# Fitting a nanobody to a Treponema helix-turn-helix protein

A protein surface that mixes acidic, basic and nonpolar side chains poses a chemical problem. A binder must cover the nonpolar patches while compensating each charged group for the water it displaces. Here a nanobody faces such a surface on a helix-turn-helix domain protein from Treponema.

Target sequence: MAEVKENLFAGRVKKLMKENRFSQKELCEICGITEASFSRYMTQGSLPRTNVLANLANALHTTSDYLMGLETHYSYDQLEILLASSKDNLSLNQKKKLVDILMDEYKTAQSQ

Starting nanobody: EVQLVESGGGLVQAGGSLRLSCVASGITDPLDNMAWYRQPPGNERDWVATILNNKITAADSVKGRFTVSRDNAKNTLYLQMNSLEPEDTATYYCWDRSRNIWGQGTLVTVSS

Folding the sequences together gives this model.
Amino acid sequence: MAEVKENLFAGRVKKLMKENRFSQKELCEICGITEASFSRYMTQGSLPRTNVLANLANALHTTSDYLMGLETHYSYDQLEILLASSKDNLSLNQKKKLVDILMDEYKTAQSQ
Amino acid sequence: EVQLVESGGGLVQAGGSLRLSCVASGITDPLDNMAWYRQPPGNERDWVATILNNKITAADSVKGRFTVSRDNAKNTLYLQMNSLEPEDTATYYCWDRSRNIWGQGTLVTVSS
Repeated sequence: MAEVKENLFAGRVKKLMKENRFSQKELCEICGITEASFSRYMTQGSLPRTNVLANLANALHTTSDYLMGLETHYSYDQLEILLASSKDNLSLNQKKKLVDILMDEYKTAQSQ
Repeated sequence: EVQLVESGGGLVQAGGSLRLSCVASGITDPLDNMAWYRQPPGNERDWVATILNNKITAADSVKGRFTVSRDNAKNTLYLQMNSLEPEDTATYYCWDRSRNIWGQGTLVTVSS
């Protein structure tokens, strides 16, 4: 039986760098690592230490768990808890943007 | 709707200082994912510095000489450039990374 091995970390980081418009040089400086170290993480399958993972996750607007391959999506209950714990730190405009995102998806689903 | 307008460029002698401003219009959120880039004559755009949330990160070539600050009440991002050298001559651009919006640029010329 053949086993497909995948560097999930590298794939997710590469995708998120493109989506967030980071060059390797800039991202490495933000995260406090060398480009050589970054290249090793992307090619050799070893995960960075926790502090580097946290810095990468913050810059790429994701979580350390996602980068480690431990989380594929949030359940409704998880999202509700995160929202409840975070809402007092959001501006009214940020709350409106979140509502607009959900409303746009709702309207799109209803028109199909 | 969203525009970035840079100002404060000009001619300055080596060793001098300039402060660039980037006024963001049509944005009501904090300026928390912004960058400064520069394009030397005849060259590609090169990363200068980034503000991501509350963290400021600068390219090695400008560390200790350039600092970034923001005034969210004025929707303005600043680049303080000290100890200017002729190789700092470039058009400086403000970039809203999240929206992928660039300003028009402001020219800085550093004479020896």

All structures and binding effects described here are predicted, not measured. Numbering runs sequentially along each chain, without an antibody scheme.

Initially, the binder's framework meets target K25, E26 and E29. Among its binding loops, CDR2 lies against target I30 and A59, and CDR3 against target N20, R21 and F22. Each variant changes binder residues in the running best, beginning with this design.

## Variant 1: W95->Y, S98->D, R99->E

In CDR3, W95 rests on target R21, S98 hydrogen-bonds to it through the backbone, and R99 has no steady partner. In this mutant, predicted binding is greatly diminished, and no reliable pose emerges. The smaller ring or the added negative charge may be responsible.

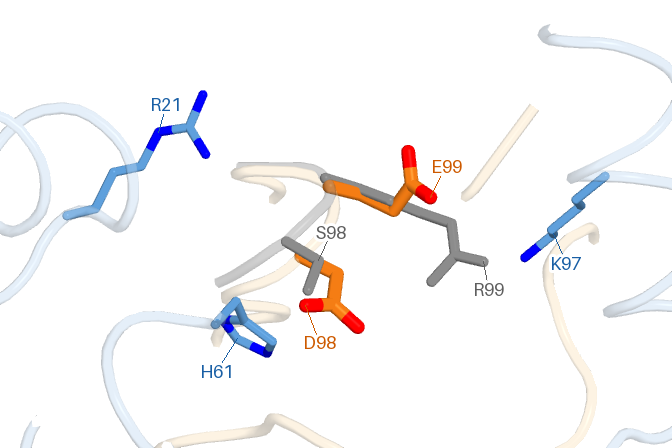
S98->D and R99->E overlaid on the earlier pose near target R21, H61 and K97, with old side chains gray, new ones orange and target residues blue. Here and below, any dashes link polar atoms that lie close in one sampled model; a bond that most other predictions lack is treated as absent in the text.

## Variant 2: D29->N, N100->L

D29 in CDR1 grazes target S91, N93 and Q94, while N100 in CDR3 leans on target R21. The pair is worth a look because it severely impairs predicted binding. No dependable pose remains, perhaps because leucine is a poor polar partner for arginine.

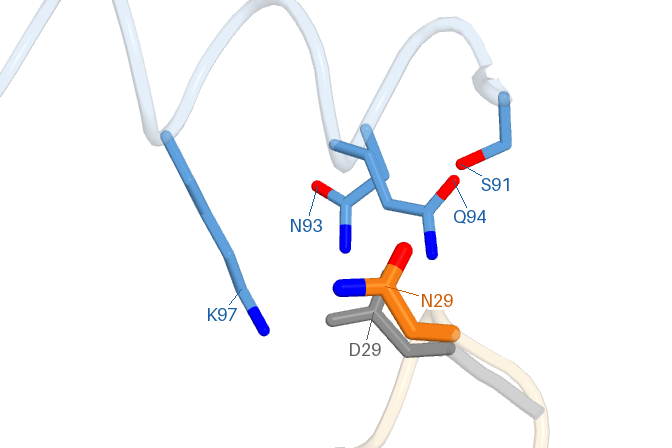
D29->N overlaid on the earlier pose near target S91, N93 and Q94.

## Variant 3: T57->A

T57 in CDR2 sits against target E29 and I30. Carrying alanine, the binder is predicted to attach more firmly, and this becomes the running best.

Alanine keeps both contacts, and its smaller size may let CDR2 settle closer: binder T50 now presses on target E26, and binder L52 on target I30. Binder K55 moves its hydrogen bond from the target's I30 backbone to target N55, while binder D46 loses a salt bridge to target K25.

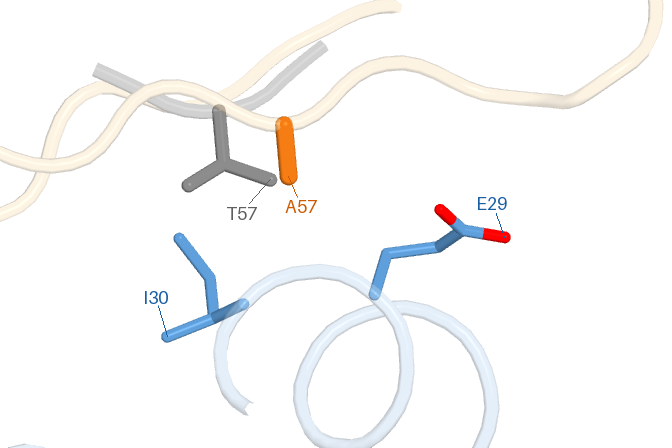
T57->A beside target E29 and I30.

## Variant 4: N33->D

N33 in CDR1 only brushes target H61. With this change, modelled binding is diminished. Aspartate makes the same marginal contact, so the cost may come from bringing a charge near the interface without a good partner.

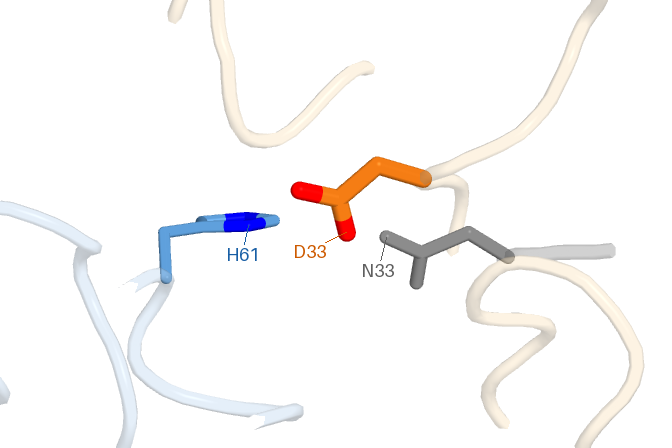
N33->D beside target H61.

## Variant 5: D32->N, I56->Y, S98->L

D32 in CDR1 has no steady contact, I56 in CDR2 grazes target I30, and the S98 backbone bonds to target R21. The combination impairs predicted binding. N32 and Y56 gain nothing, while L98 lies against target H61, a contact that may not repay the lost hydrogen bond.

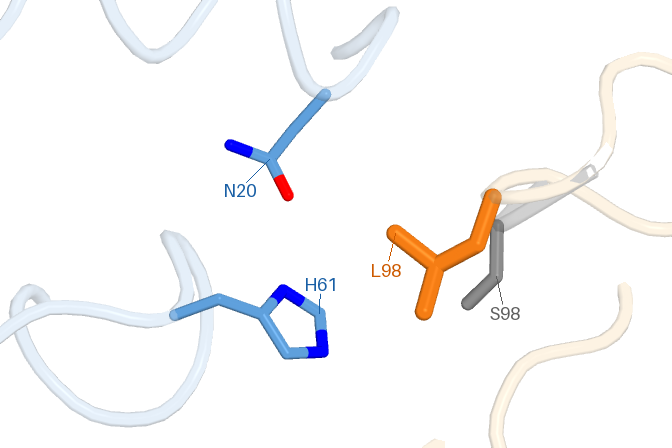
S98->L near target N20 and H61, with the old binder overlaid on the new pose.

## Variant 6: N33->D, I56->Y

Binder N33 and I56 lightly touch target H61 and I30, respectively. Carrying both changes, the binder is expected to attach less firmly. Both contacts stay faint, and the result resembles that of N33->D alone.

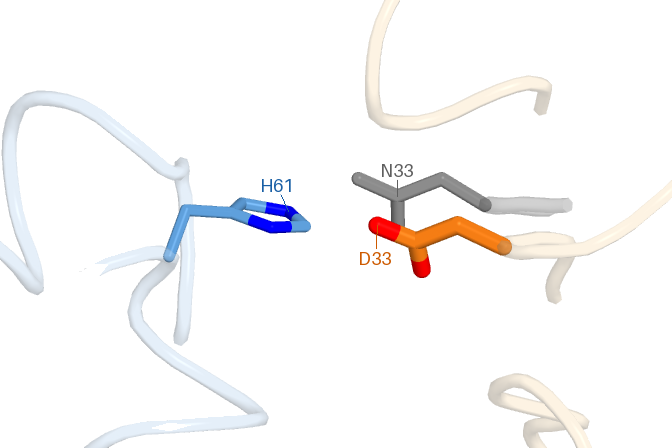
N33->D near target H61.

## Variant 7: K55->Q, W95->E

Binder K55 hydrogen-bonds to target N55, and binder W95 covers target R21. The mutant's predicted binding is sharply diminished, with no credible pose. Glutamate could in principle pair with arginine, but it lacks the broad aromatic face that probably matters here.

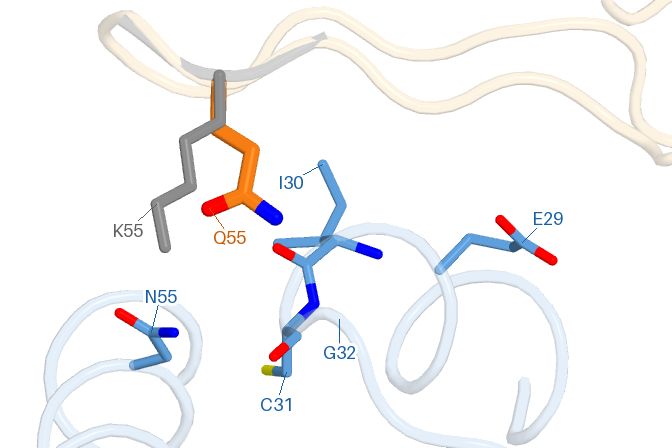
K55->Q overlaid on the earlier pose near target E29, I30 and N55.

## Variant 8: T50->A

T50 in CDR2 hydrogen-bonds to target E26 and nestles against target E26 and I30. This change deserves attention because it severely impairs predicted binding on its own. The complex has no reliable pose, which suggests that the partly covered target carboxylate needs threonine's hydroxyl.

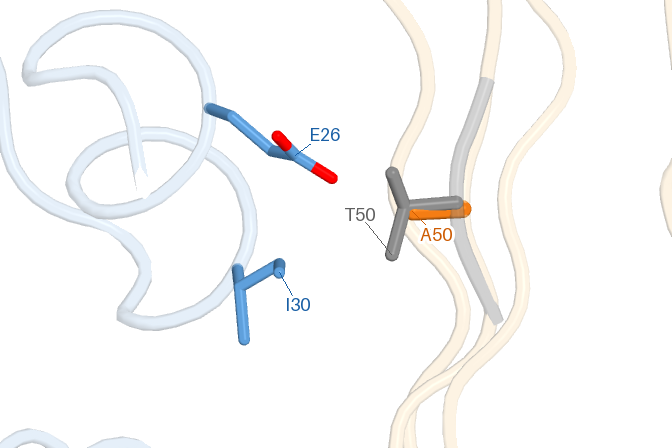
T50->A beside target E26 and I30.

## Variant 9: K55->Q, A57->T, A58->Y

In CDR2, K55 bonds to target N55, A57 contacts target E29 and I30, and A58 skims target E29. So changed, the binder is predicted to attach less firmly. Q55 bonds to the target's I30 backbone and Y58 stays peripheral. The packing gained by binder T50 and L52 in variant 3 disappears, consistent with threonine holding the loop away.

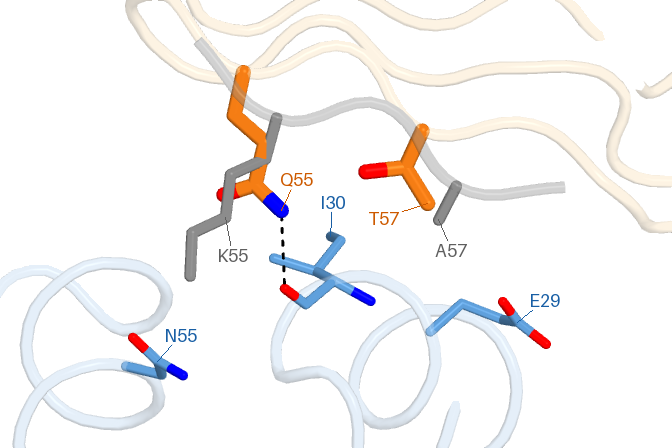
A57->T and K55->Q near target E29, I30 and N55.

## Variant 10: A35->V, T50->S, A57->G

A35 in CDR1 just reaches target E26, binder T50 bonds to that glutamate, and binder A57 meets target E29 and I30. Computed binding is greatly diminished, leaving no trustworthy pose. Serine retains a hydroxyl, so lost methyl packing or crowding by valine may be the cause.

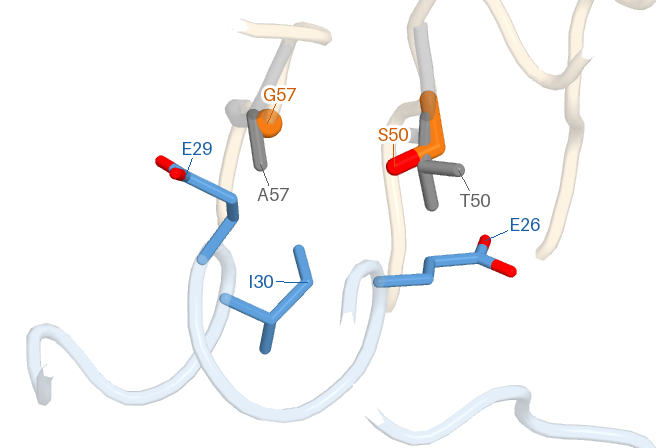
T50->S and A57->G overlaid on the earlier pose near target E26, E29 and I30.

## Variant 11: R97->N

R97 in CDR3 stretches across target N20, R21 and F22, hydrogen-bonds with target R21 and forms a salt bridge with target E26. The change is instructive because it badly impairs predicted binding. No convincing pose survives, probably because asparagine has neither arginine's reach nor its charge.

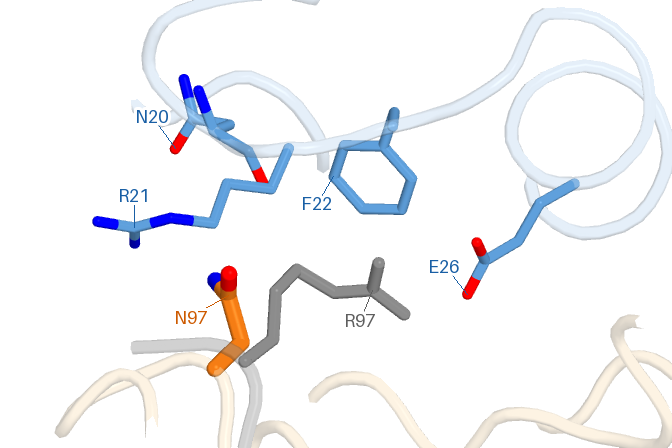
R97->N overlaid on the earlier pose near target N20, R21, F22 and E26.

## Variant 12: N33->D, A35->K, N54->E

Binder N33 and A35 graze target H61 and E26, respectively, while N54 in CDR2 has no steady contact. Carrying these changes, the binder is predicted to attach more firmly, and all three enter the running best.

The pose shifts. K35 forms a salt bridge with target E26, lies against target F22 and hydrogen-bonds to the target backbone at N20 and R21. D33 bonds to target H61, while E54 remains free. Binder D60 gains a salt bridge to target K25, and binder R97 leaves target E26, although binder W47, T50 and K55 give up some contacts.

Lysine plausibly drives the gain by reaching several polar acceptors, particularly as N33->D alone is unfavorable, but no variant isolates it.

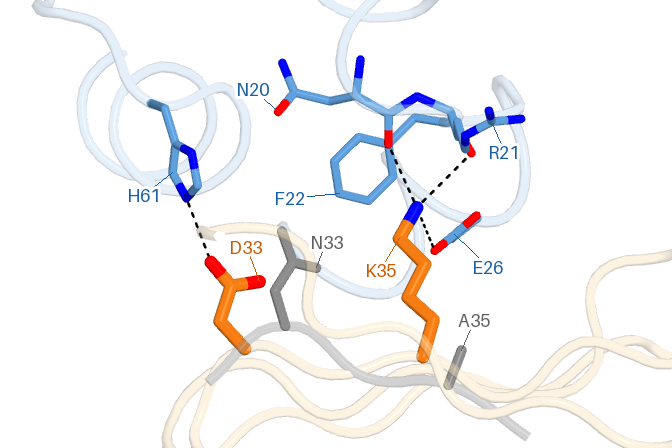
A35->K and N33->D among target N20, R21, F22, E26 and H61.

## Variant 13: A57->N, R97->K

Binder A57 adjoins target E29 and I30. Binder R97 now covers target F22 and hydrogen-bonds to target N20, H61 and the A59 backbone. In the mutant, predicted binding is greatly diminished and the pose is uncertain. Lysine keeps the charge but may not reproduce arginine's spread of hydrogen bonds, and asparagine may crowd CDR2.

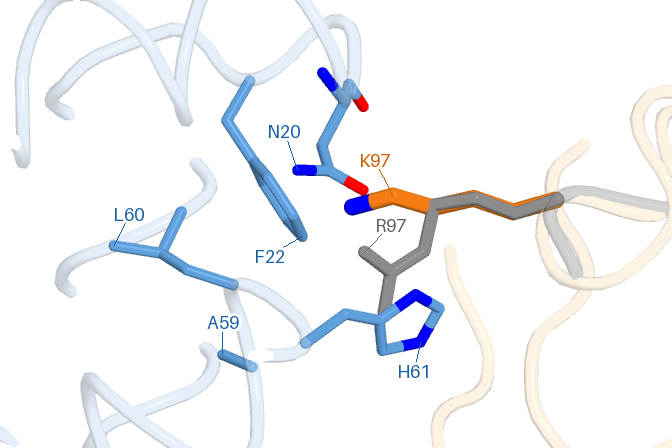
R97->K overlaid on the earlier pose near target N20, F22, A59 and H61.

## Variant 14: A57->F, W95->I, R97->L

Binder A57 and R97 have the contacts just described, and W95 rests on target R21. This set severely impairs modelled binding, giving no reliable pose. Leucine's side chain cannot hydrogen-bond, though phenylalanine's bulk or the missing tryptophan ring could also contribute.

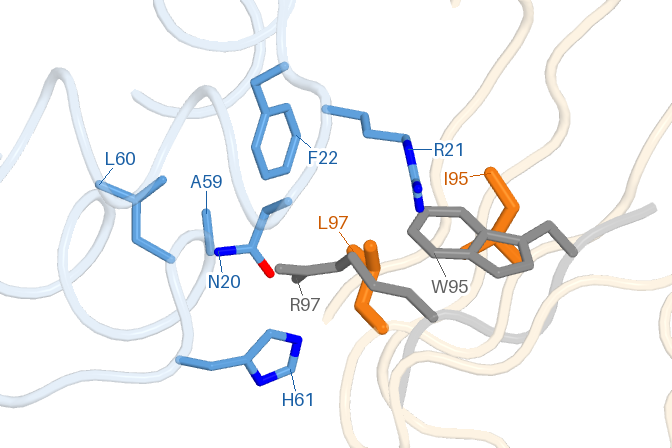
R97->L and W95->I near target N20, R21, F22 and H61.

## Variant 15: I56->Y

Binder I56 skims target E29 and I30. Carrying tyrosine, the binder is expected to attach about as firmly, and the running best stands. Binder W95 gains contact with target N20, but Y56 hardly reaches target I30, suggesting a peripheral position.

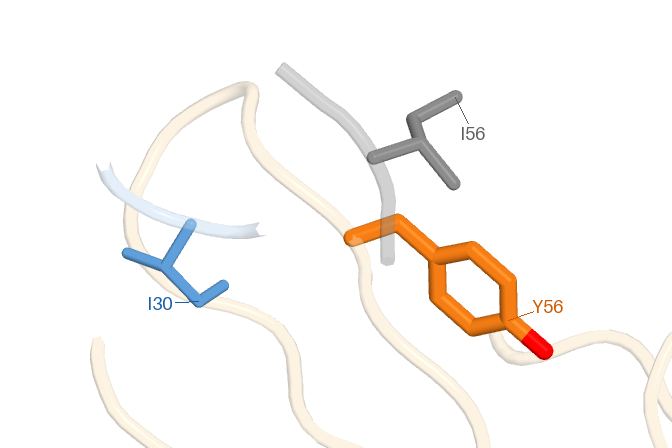
I56->Y beside target I30.

## Variant 16: S98->L, N100->D

In the shifted pose, binder S98 only brushes target H61, and N100 has no steady partner. Predicted binding is enhanced, and both changes join the running best.

L98 fits against target H61 and N89, and its backbone bonds to target Q94, which D100 grazes. Binder R99 gains packing against target N89, and binder W95 replaces R97 in packing against target N20. Unlike in variant 5, serine has no bond to target R21 to lose, which may explain the difference, although the accompanying changes also differ.

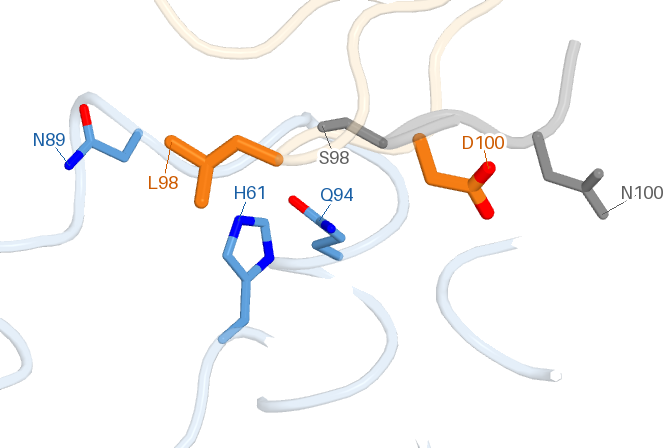
S98->L and N100->D near target H61, N89 and Q94.

## Variant 17: K35->N, T50->M, D100->L

Binder K35 and T50 both engage target E26, while D100 lightly touches target Q94. The trio is worth examining because it greatly impairs predicted binding. No dependable pose is found, plausibly because the target glutamate loses both a countercharge and a hydroxyl partner.

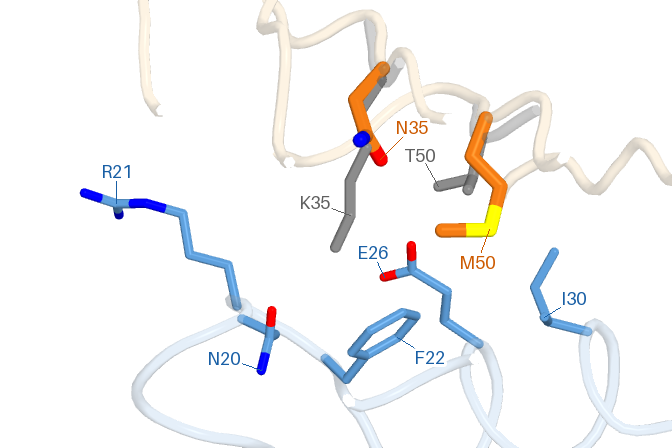
K35->N and T50->M overlaid on the earlier pose near target N20, R21, E26 and I30.

## Variant 18: W95->H, R99->T, D100->Q

Binder W95 covers target N20 and R21, R99 hydrogen-bonds with target D88, N89 and S91, and D100 grazes target Q94. With these changes, the binder is predicted to attach far less firmly. H95 and Q100 scarcely reach target R21, and T99 only skims target K97. Binder L98 also loses its contacts, suggesting that the CDR3 residues hold one another in place.

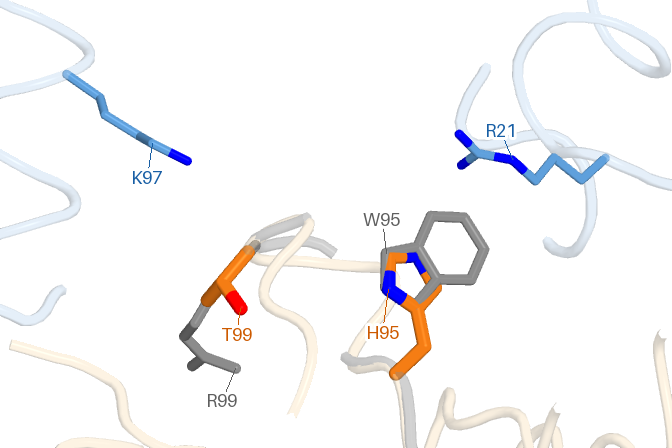
R99->T and W95->H near target R21 and K97, with the old binder overlaid on the new pose.

## Variant 19: L98->P, D100->N

Binder L98 contacts target H61 and N89 and bonds through its backbone to target Q94, which D100 brushes. The mutant's predicted binding is diminished. P98 retains only a faint touch on target H61, and N100 has no steady contact. Proline lacks a backbone NH and constrains the loop, which may outweigh new packing by binder K55 and R97.

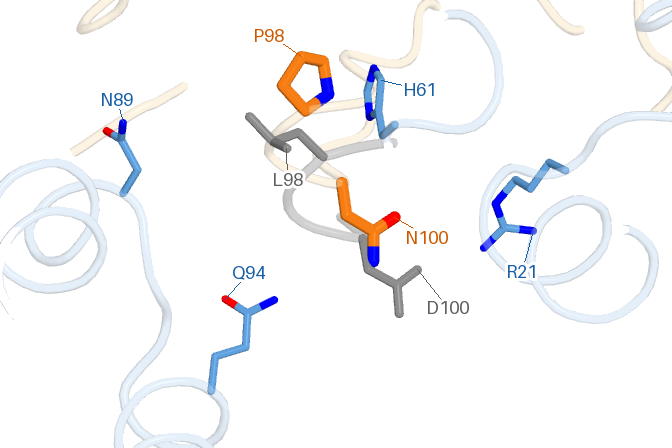
L98->P and D100->N near target R21, H61, N89 and Q94.

## What this target wants

The best design is variant 16, which carries N33->D, A35->K, N54->E, T57->A, S98->L and N100->D. Its predicted binding is far better than the starting design's, although the modelled interface is only moderately certain.

Final sequence: EVQLVESGGGLVQAGGSLRLSCVASGITDPLDDMKWYRQPPGNERDWVATILNEKIAAADSVKGRFTVSRDNAKNTLYLQMNSLEPEDTATYYCWDRLRDIWGQGTLVTVSS

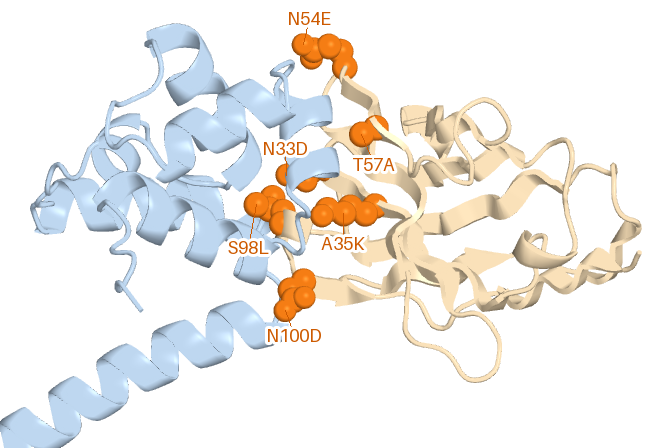
The final complex, with the target pale blue, the binder pale orange and side chains that differ from the start as orange spheres.

The predictions favor surrounding target E26 with hydrogen-bond donors and a positive charge, supplied by binder K35, W47 and T50. Nearby, they favor a small alanine at binder position 57, with L52 covering target I30. Binder D60 and K63 complement target K25 and E29.

In CDR3, they favor aromatic W95 over target R21, long, hydrogen-bonding R97 beside target N20 and H61, and nonpolar L98 with polar R99 toward target N89. Binder D33 and L98 appear in improved designs only with the shifted pose, and E54 and D100 have no separately established benefit.

The predictions argue against removing the hydroxyl at binder position 50 or replacing R97 with a short neutral residue. Less directly, since these changes come in combinations, they also discourage enlarging A57, replacing W95 or putting proline at position 98.